# Reading a nanobody interface with a Burkholderia acyl-CoA thioesterase

An arginine in the N-terminal loop of this Burkholderia acyl-CoA thioesterase stands out at the binding site: the starting nanobody holds it through hydrogen bonds from the CDR3 backbone. Nearby lie a largely nonpolar helical surface and the target's C-terminal tail. All structures and binding changes here are computed, not measured.

Target sequence: MTKRYFTQQIVVRYSDIDYMGHVSNAVYYQYLQDAYVKFMYGLLEAPFSERISQITVKTVCEYVDQVRLGEVLNLRASVVRFGTRSFDIEYLLARRDNDEHLVARGLSTHVTFDYGNNVSIPLPDDLKAGVLAYQGSL

Starting nanobody: QVQLQESGGGLVQPGGSLRLSCAASGFTFSESMMSWVRQAPGEGREWVSSISGSDGTTYYADSVKGRFTIARDNVKNTLYLLMDSLKSDDTAVYYCARAPDDSVRLSWGQGTQVTVSS

Modelled complex:
Amino acid sequence: MTKRYFTQQIVVRYSDIDYMGHVSNAVYYQYLQDAYVKFMYGLLEAPFSERISQITVKTVCEYVDQVRLGEVLNLRASVVRFGTRSFDIEYLLARRDNDEHLVARGLSTHVTFDYGNNVSIPLPDDLKAGVLAYQGSL
Amino acid sequence: QVQLQESGGGLVQPGGSLRLSCAASGFTFSESMMSWVRQAPGEGREWVSSISGSDGTTYYADSVKGRFTIARDNVKNTLYLLMDSLKSDDTAVYYCARAPDDSVRLSWGQGTQVTVSS
């Protein structure tokens, strides 16, 4: 197999749970955003005090199974597509005790962006090289 | 402390061959994903090839596939890049990179110069 994933463990908190007794759909986006930030800032060796040259333009979350208080999730993330000025990250969330069954799947699209000039930029070679050196493949 | 030292670069004619080596210390080499990344003058870094620590699976950039071979010697803690059918576009500084298990931060060597002169 296989490419290397960025991984996190998520301990479901009381505040994550809605009235229906499971993790709120909106909370999943917070899990994805935290993973994205830690993955990219770590890979780029950027301090959290600085804005990286990326902007998120789309995040999609597909809910497969309900998650309740007391559960622990394993999140795996990887870059799955390079575009001319963009890239996609896939997120796979599973219960810690059963990594083969997803509870949710996410996909986010990020544009490489020059905030100083307010324009998209071609996908930097250094970003592409860093991703592939980290995970081995798409 | 992690140390990566590349060697084996040099001047070669188009169509020629070179073997790069990267001596590694300060980590469990056999378990680490190892990569070659190159940088031509005035360019960003370009990923070339990777080899998995767990099962030895190899990956190649399209620009080098069929011409370059990555290999590792887990006894000598050495990463290799066998470069055949070299082209002027392969001229670059070649870096060895290590992906640690517990961090997204890569470790880099100092690089070795490969020059393919037409």

Numbering runs sequentially along each chain, without an antibody scheme. Each design is built on the best one so far, called the baseline, and compared with it.

## CDR1 and the target's C-terminal end

In the S35→K design, predicted recognition of the target is poorer. The binder's S35 rests against target A133 and hydrogen-bonds to its backbone. Lysine instead forms a salt bridge with target D126, with the nanobody in a different pose, which suggests that the long side chain cannot fit where serine sits.

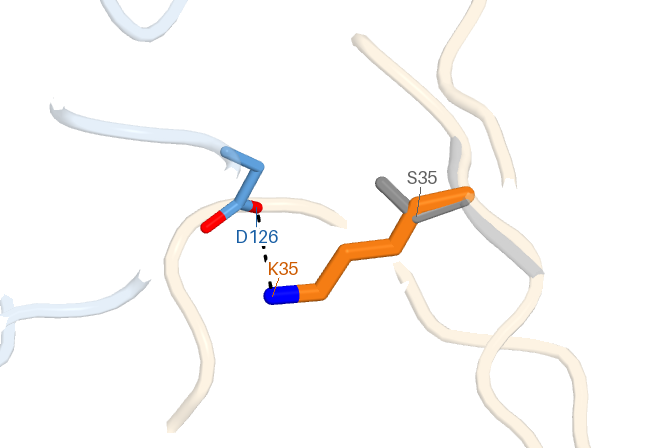
S35→K near target D126, with the old binder laid onto the new pose (old side chain gray, new one orange, target residues blue). Only one of the repeated predictions is pictured each time, with dashes for its possible hydrogen bonds; the text counts only contacts that most of the models share.

S35→I is expected to weaken binding greatly. The model cannot place this nanobody reliably, so there are no new contacts to read. Isoleucine lacks the hydroxyl that bonds to target A133, and its branched bulk may crowd the helix.

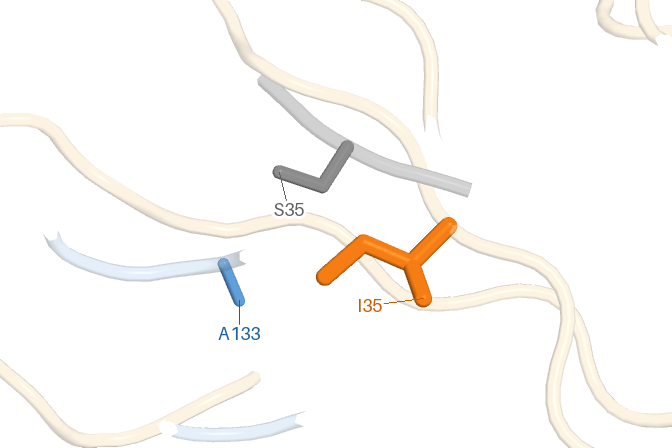
S35→I beside target A133.

Between M33→S and the baseline, predicted binding favors the baseline. Methionine lies against G136 in the target's tail, whereas serine yields no dependable pose. Glycine leaves its backbone exposed, and serine is probably too short and polar to cover it.

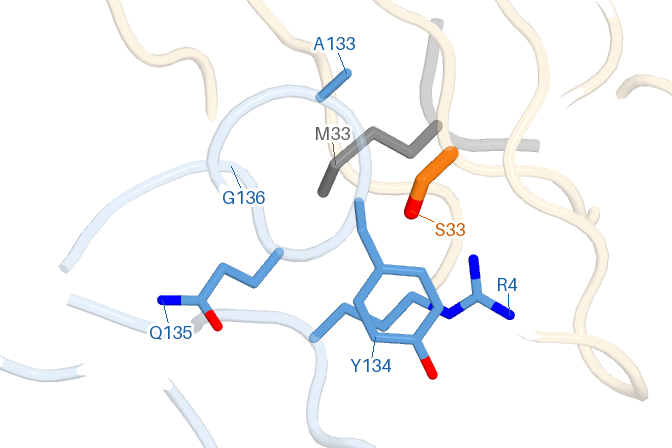
M33→S with target R4 and A133 through G136.

## CDR3 and the hydrophobic patch

When S103→F is applied, modelled binding weakens sharply. The binder's S103 uses its backbone to hydrogen-bond with target R4, and with phenylalanine the pose becomes uncertain. A backbone bond needs no particular side chain, so the large ring may be disturbing the loop's shape.

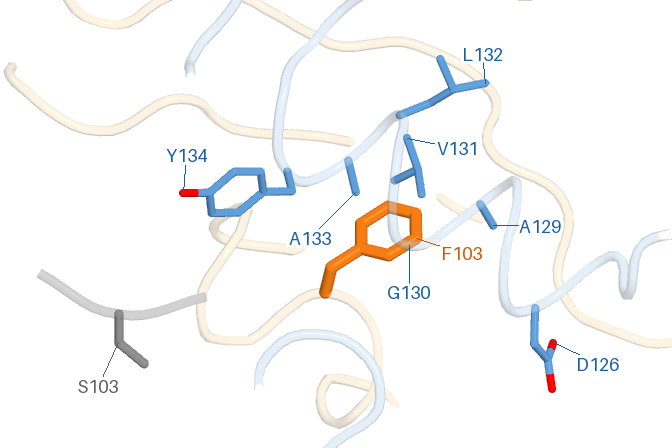
S103→F laid onto the earlier pose, with target D126 and A129 through Y134.

The V104→P design is predicted to recognize the target better. Valine sits in a patch formed by target F6, F39, G42, L43 and Y134, and proline keeps all but Y134 in this model. Around target R4, the binder gains a contact from M33, and a backbone hydrogen bond from D101 replaces the one from S103. Proline may hold the loop in a useful shape while still offering a nonpolar surface. This design becomes the baseline.

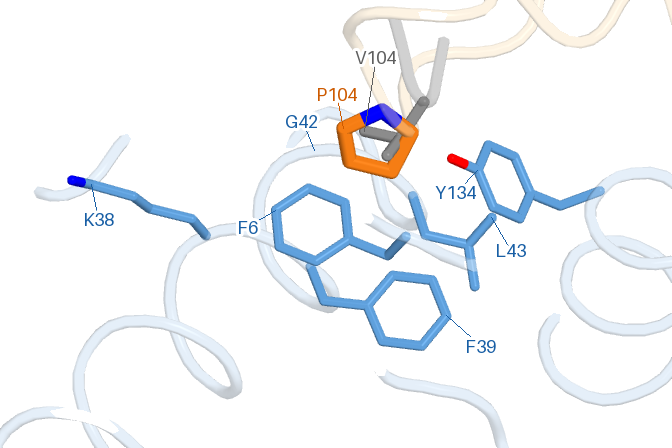
V104→P among target F6, F39, G42, L43 and Y134.

## CDR2 and CDR1 at the target's chain ends

Y59→H is expected to improve binding. In the baseline, this CDR2 tyrosine hydrogen-bonds to target T2 and lies against T2, G136 and S137. The smaller histidine keeps only the tail contacts, G136 and S137, so the contacts alone do not explain the gain. H59 is carried forward alongside P104.

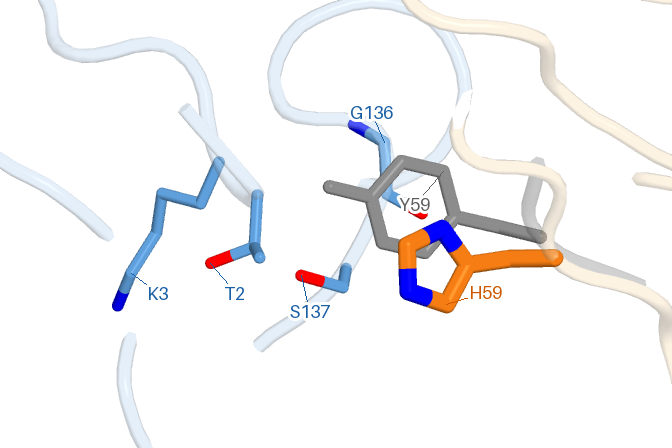
Y59→H with target T2, K3, G136 and S137.

Set against S50→T, the baseline has the predicted advantage. Serine in this CDR2 position only grazes target L132, A133 and G136, while threonine bonds to the L132 backbone and presses on G136. Elsewhere, binder M33 reaches target Q135, but binder L106 leaves target L43. The added methyl group may shift the wider interface at a cost that outweighs the new bond.

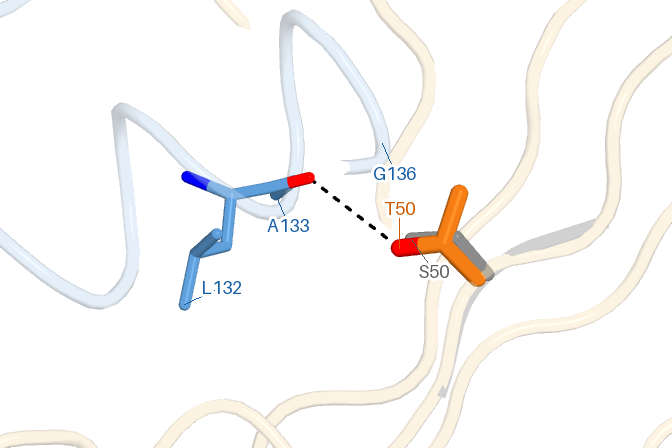
S50→T facing target L132, A133 and G136.

With S54→M, modelled binding stays about the same. This CDR2 serine just brushes target M1, and methionine finds no lasting partner, probably because it sits at the exposed rim. The baseline keeps S54.

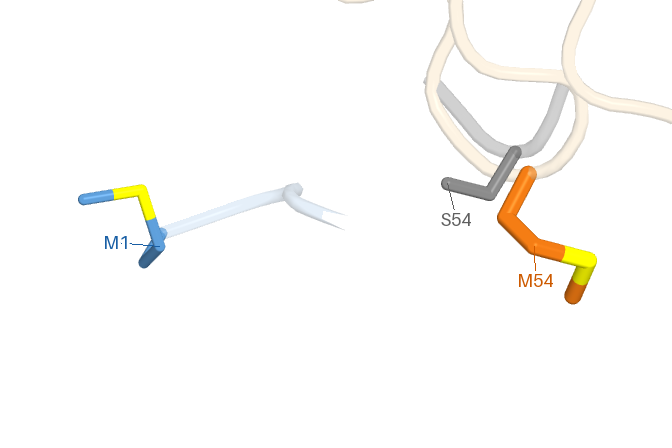
S54→M near target M1.

In the S50→Q design, predicted recognition is much poorer. Like threonine, glutamine bonds to the backbone of target L132 and meets G136, and binder M33 again reaches target Q135. This time binder S35 loses its bond to target A133, and binder H59 leaves target S137. Both replacements suggest that position 50 has little spare room.

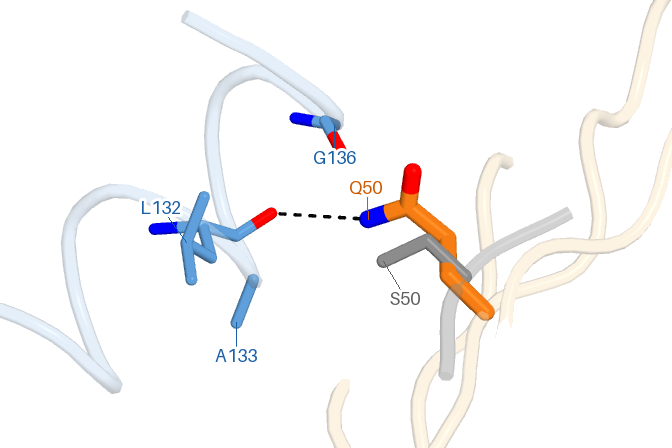
S50→Q facing target L132, A133 and G136.

M33→L, in CDR1, is expected to strengthen binding. Leucine covers target G136 as methionine does, while binder S50 now settles against G136 and binder S54 bonds to the backbone of target M1. Taken with the serine result, this suggests a need for nonpolar bulk, which the less flexible leucine may present better. L33 joins the baseline.

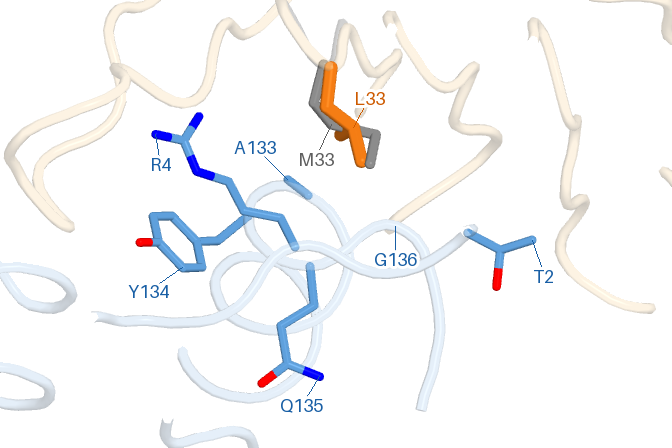
M33→L with target T2, R4 and A133 through G136.

Comparing the reversal H59→Y with the baseline, the prediction favors the baseline. Histidine here touches target S137, and tyrosine adds G136 and a bond to the M1 backbone. Binder L106 regains target L43, but binder S50 and T57 lose their respective contacts with target G136 and T2. Histidine is thus preferred in both backgrounds, perhaps because its smaller ring lets its neighbors settle.

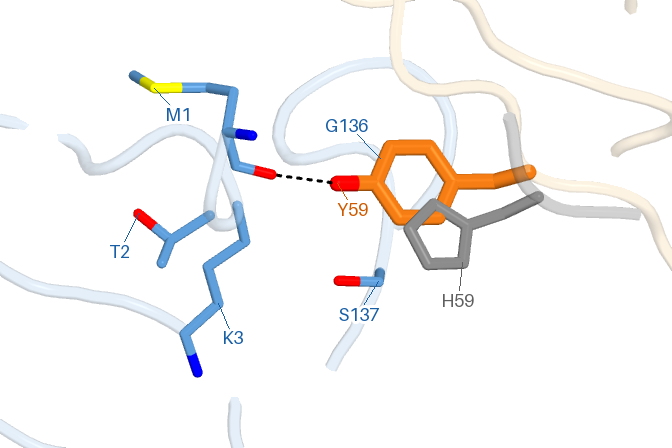
H59→Y with target M1, T2, K3, G136 and S137.

## The helix backbone and the N-terminal rim

When S35→D is applied, modelled binding weakens greatly. Serine's bond to target A133 gives way to a complex with no trustworthy pose. Aspartate is larger and normally cannot donate a side-chain hydrogen bond, and its charge is probably costly to bury beside backbone carbonyls.

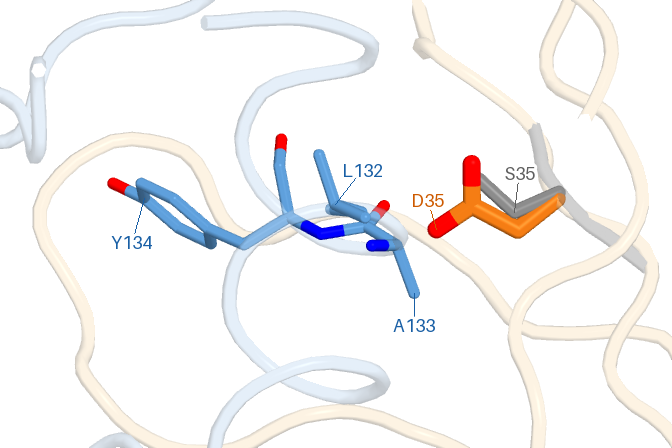
S35→D laid onto the earlier pose, with target L132, A133 and Y134.

In the T57→D design, predicted recognition is essentially intact. This CDR2 threonine leans on target T2, which aspartate scarcely reaches, and binder S54 loses its bond to target M1. These rim contacts appear to matter little. The baseline keeps T57.

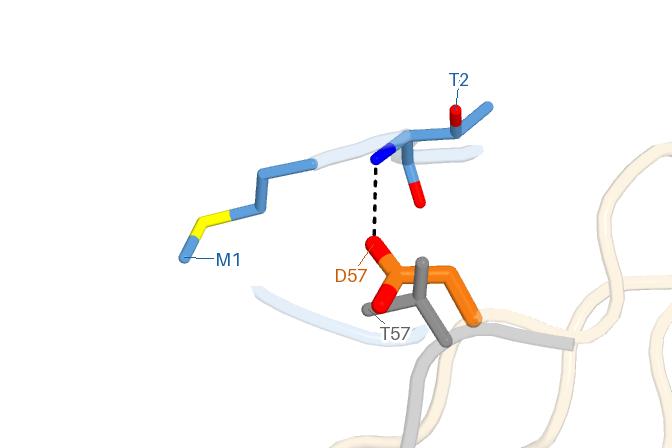
T57→D near target M1 and T2.

S35→N is expected to weaken binding severely. Asparagine retains both serine's contact with target A133 and the hydrogen bond to its backbone. Binder S50 gains a bond to the backbone of target G136, while binder S54 loses its bond to target M1. These changes do not explain so large a drop. Every replacement tried at 35 is bigger than serine, however, so limited space is a plausible common cause.

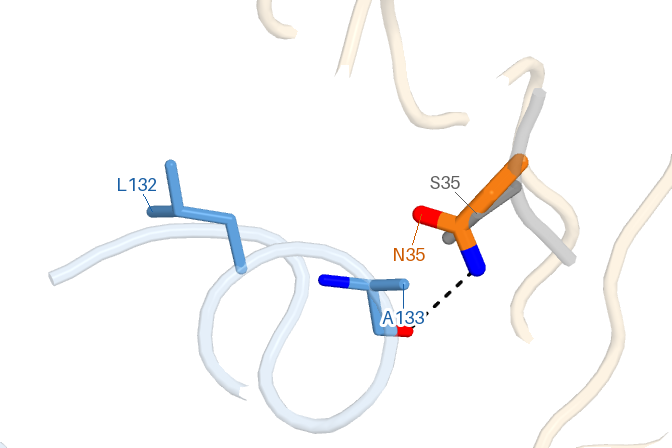
S35→N beside target L132 and A133.

## CDR3 from the arginine to the helices

P100→Q against the baseline is roughly a tie in predicted binding. Glutamine keeps proline's backbone hydrogen bond to target R4. Contact with target L43 passes from binder P104 to L106, and the bond between binder S54 and target M1 disappears. The baseline is unchanged.

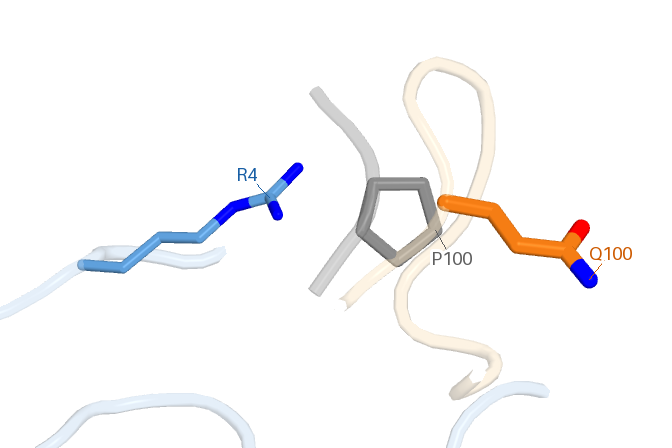
P100→Q next to target R4.

With P100→L, modelled binding holds about level. The backbone bond to target R4 persists, and binder L33 adds a contact with target Q135. Since cyclic, polar and aliphatic side chains all serve, this position seems to work through its main chain. P100 stays.

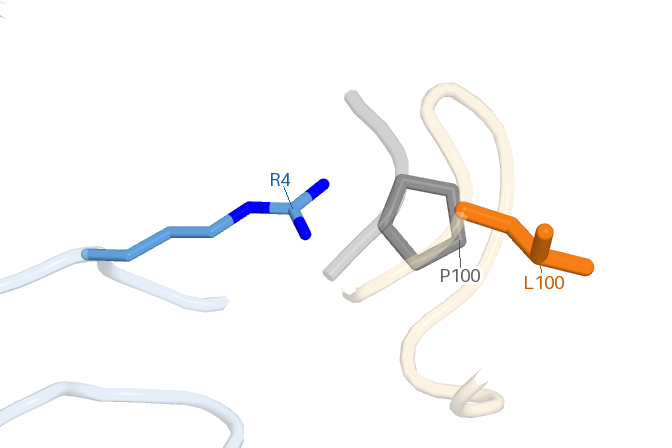
P100→L next to target R4.

In the L106→W design, predicted recognition is far poorer. Leucine lies across target G130, A133 and Y134, whereas tryptophan meets L43, A129 and G130. The binder's framework W47 also loses target A133, and its D101 loses the backbone bond to target R4. The indole is probably too large to sit against the helix without displacing its neighbors.

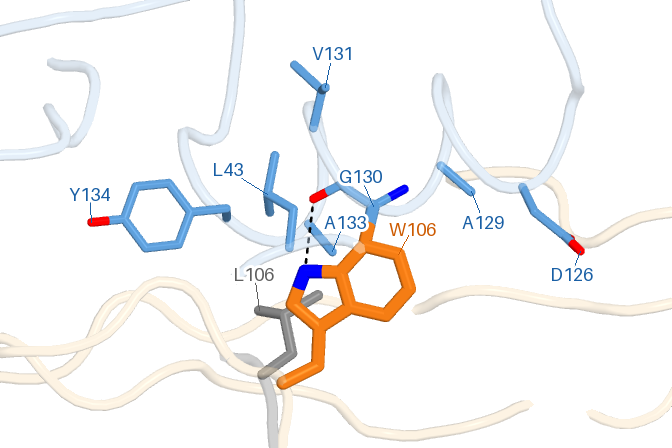
L106→W with target L43, A129, G130, A133 and Y134.

P104→I is expected to weaken binding. In this baseline, proline touches target F6, F39, G42, L43 and Y134, and isoleucine keeps all but F6. Again binder W47 leaves target A133, and binder D101 loses its bond to target R4. Valine and isoleucine both trail proline despite being hydrophobic, which points toward a role for loop shape.

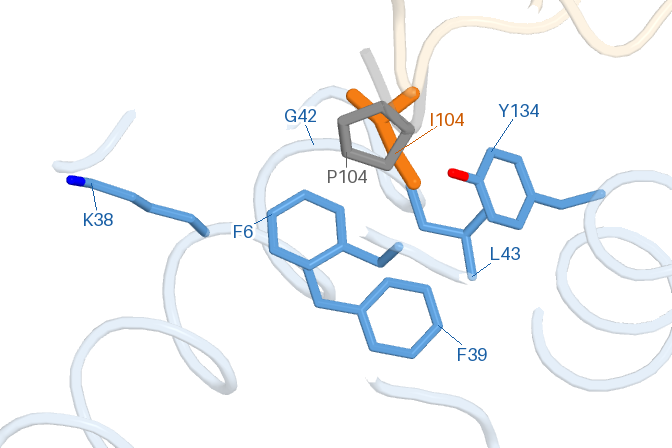
P104→I among target F6, F39, G42, L43 and Y134.

## The interface as a whole

The best design carries M33→L + Y59→H + V104→P. It is predicted to bind far better than the starting nanobody, and its interface is modelled with confidence.

Its sequence: QVQLQESGGGLVQPGGSLRLSCAASGFTFSESLMSWVRQAPGEGREWVSSISGSDGTTHYADSVKGRFTIARDNVKNTLYLLMDSLKSDDTAVYYCARAPDDSPRLSWGQGTQVTVSS

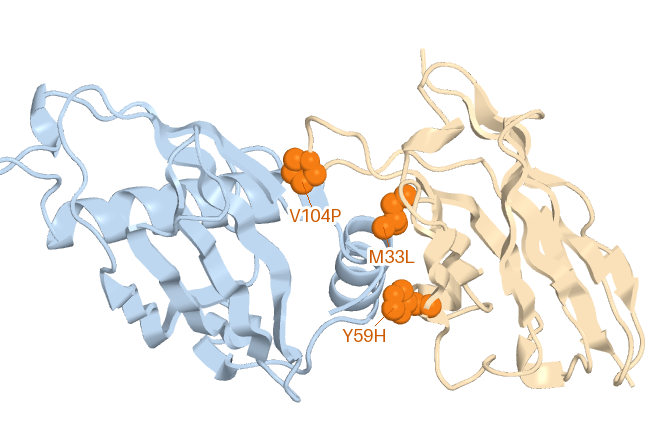
The whole final complex, with the target pale blue, the binder pale orange, and binder L33, H59 and P104 as orange spheres.

The predictions favor a close fit of compact side chains against the target's C-terminal helix and tail. On the binder, that means serine at 35 to bond with the backbone of target A133, another small serine at 50, leucine at 33 over target G136, and histidine rather than tyrosine at 59 beside target S137. Framework R45 and W47 also meet the helix, though no design varies them.

In CDR3, the predictions favor proline at 104 in the patch around target F6 and F39, and leucine rather than tryptophan at 106. The backbone of binder positions 99 to 101 holds target R4. Binder positions 54, 57 and 100 tolerate the replacements tried, without a clear gain.

The changes to avoid, by these predictions, are added bulk at binder positions 35, 50, 103 and 106, charge at 35, and a small polar residue at 33. An extra hydrogen bond or salt bridge is not enough to recommend a replacement when the surrounding fit shifts to accommodate it.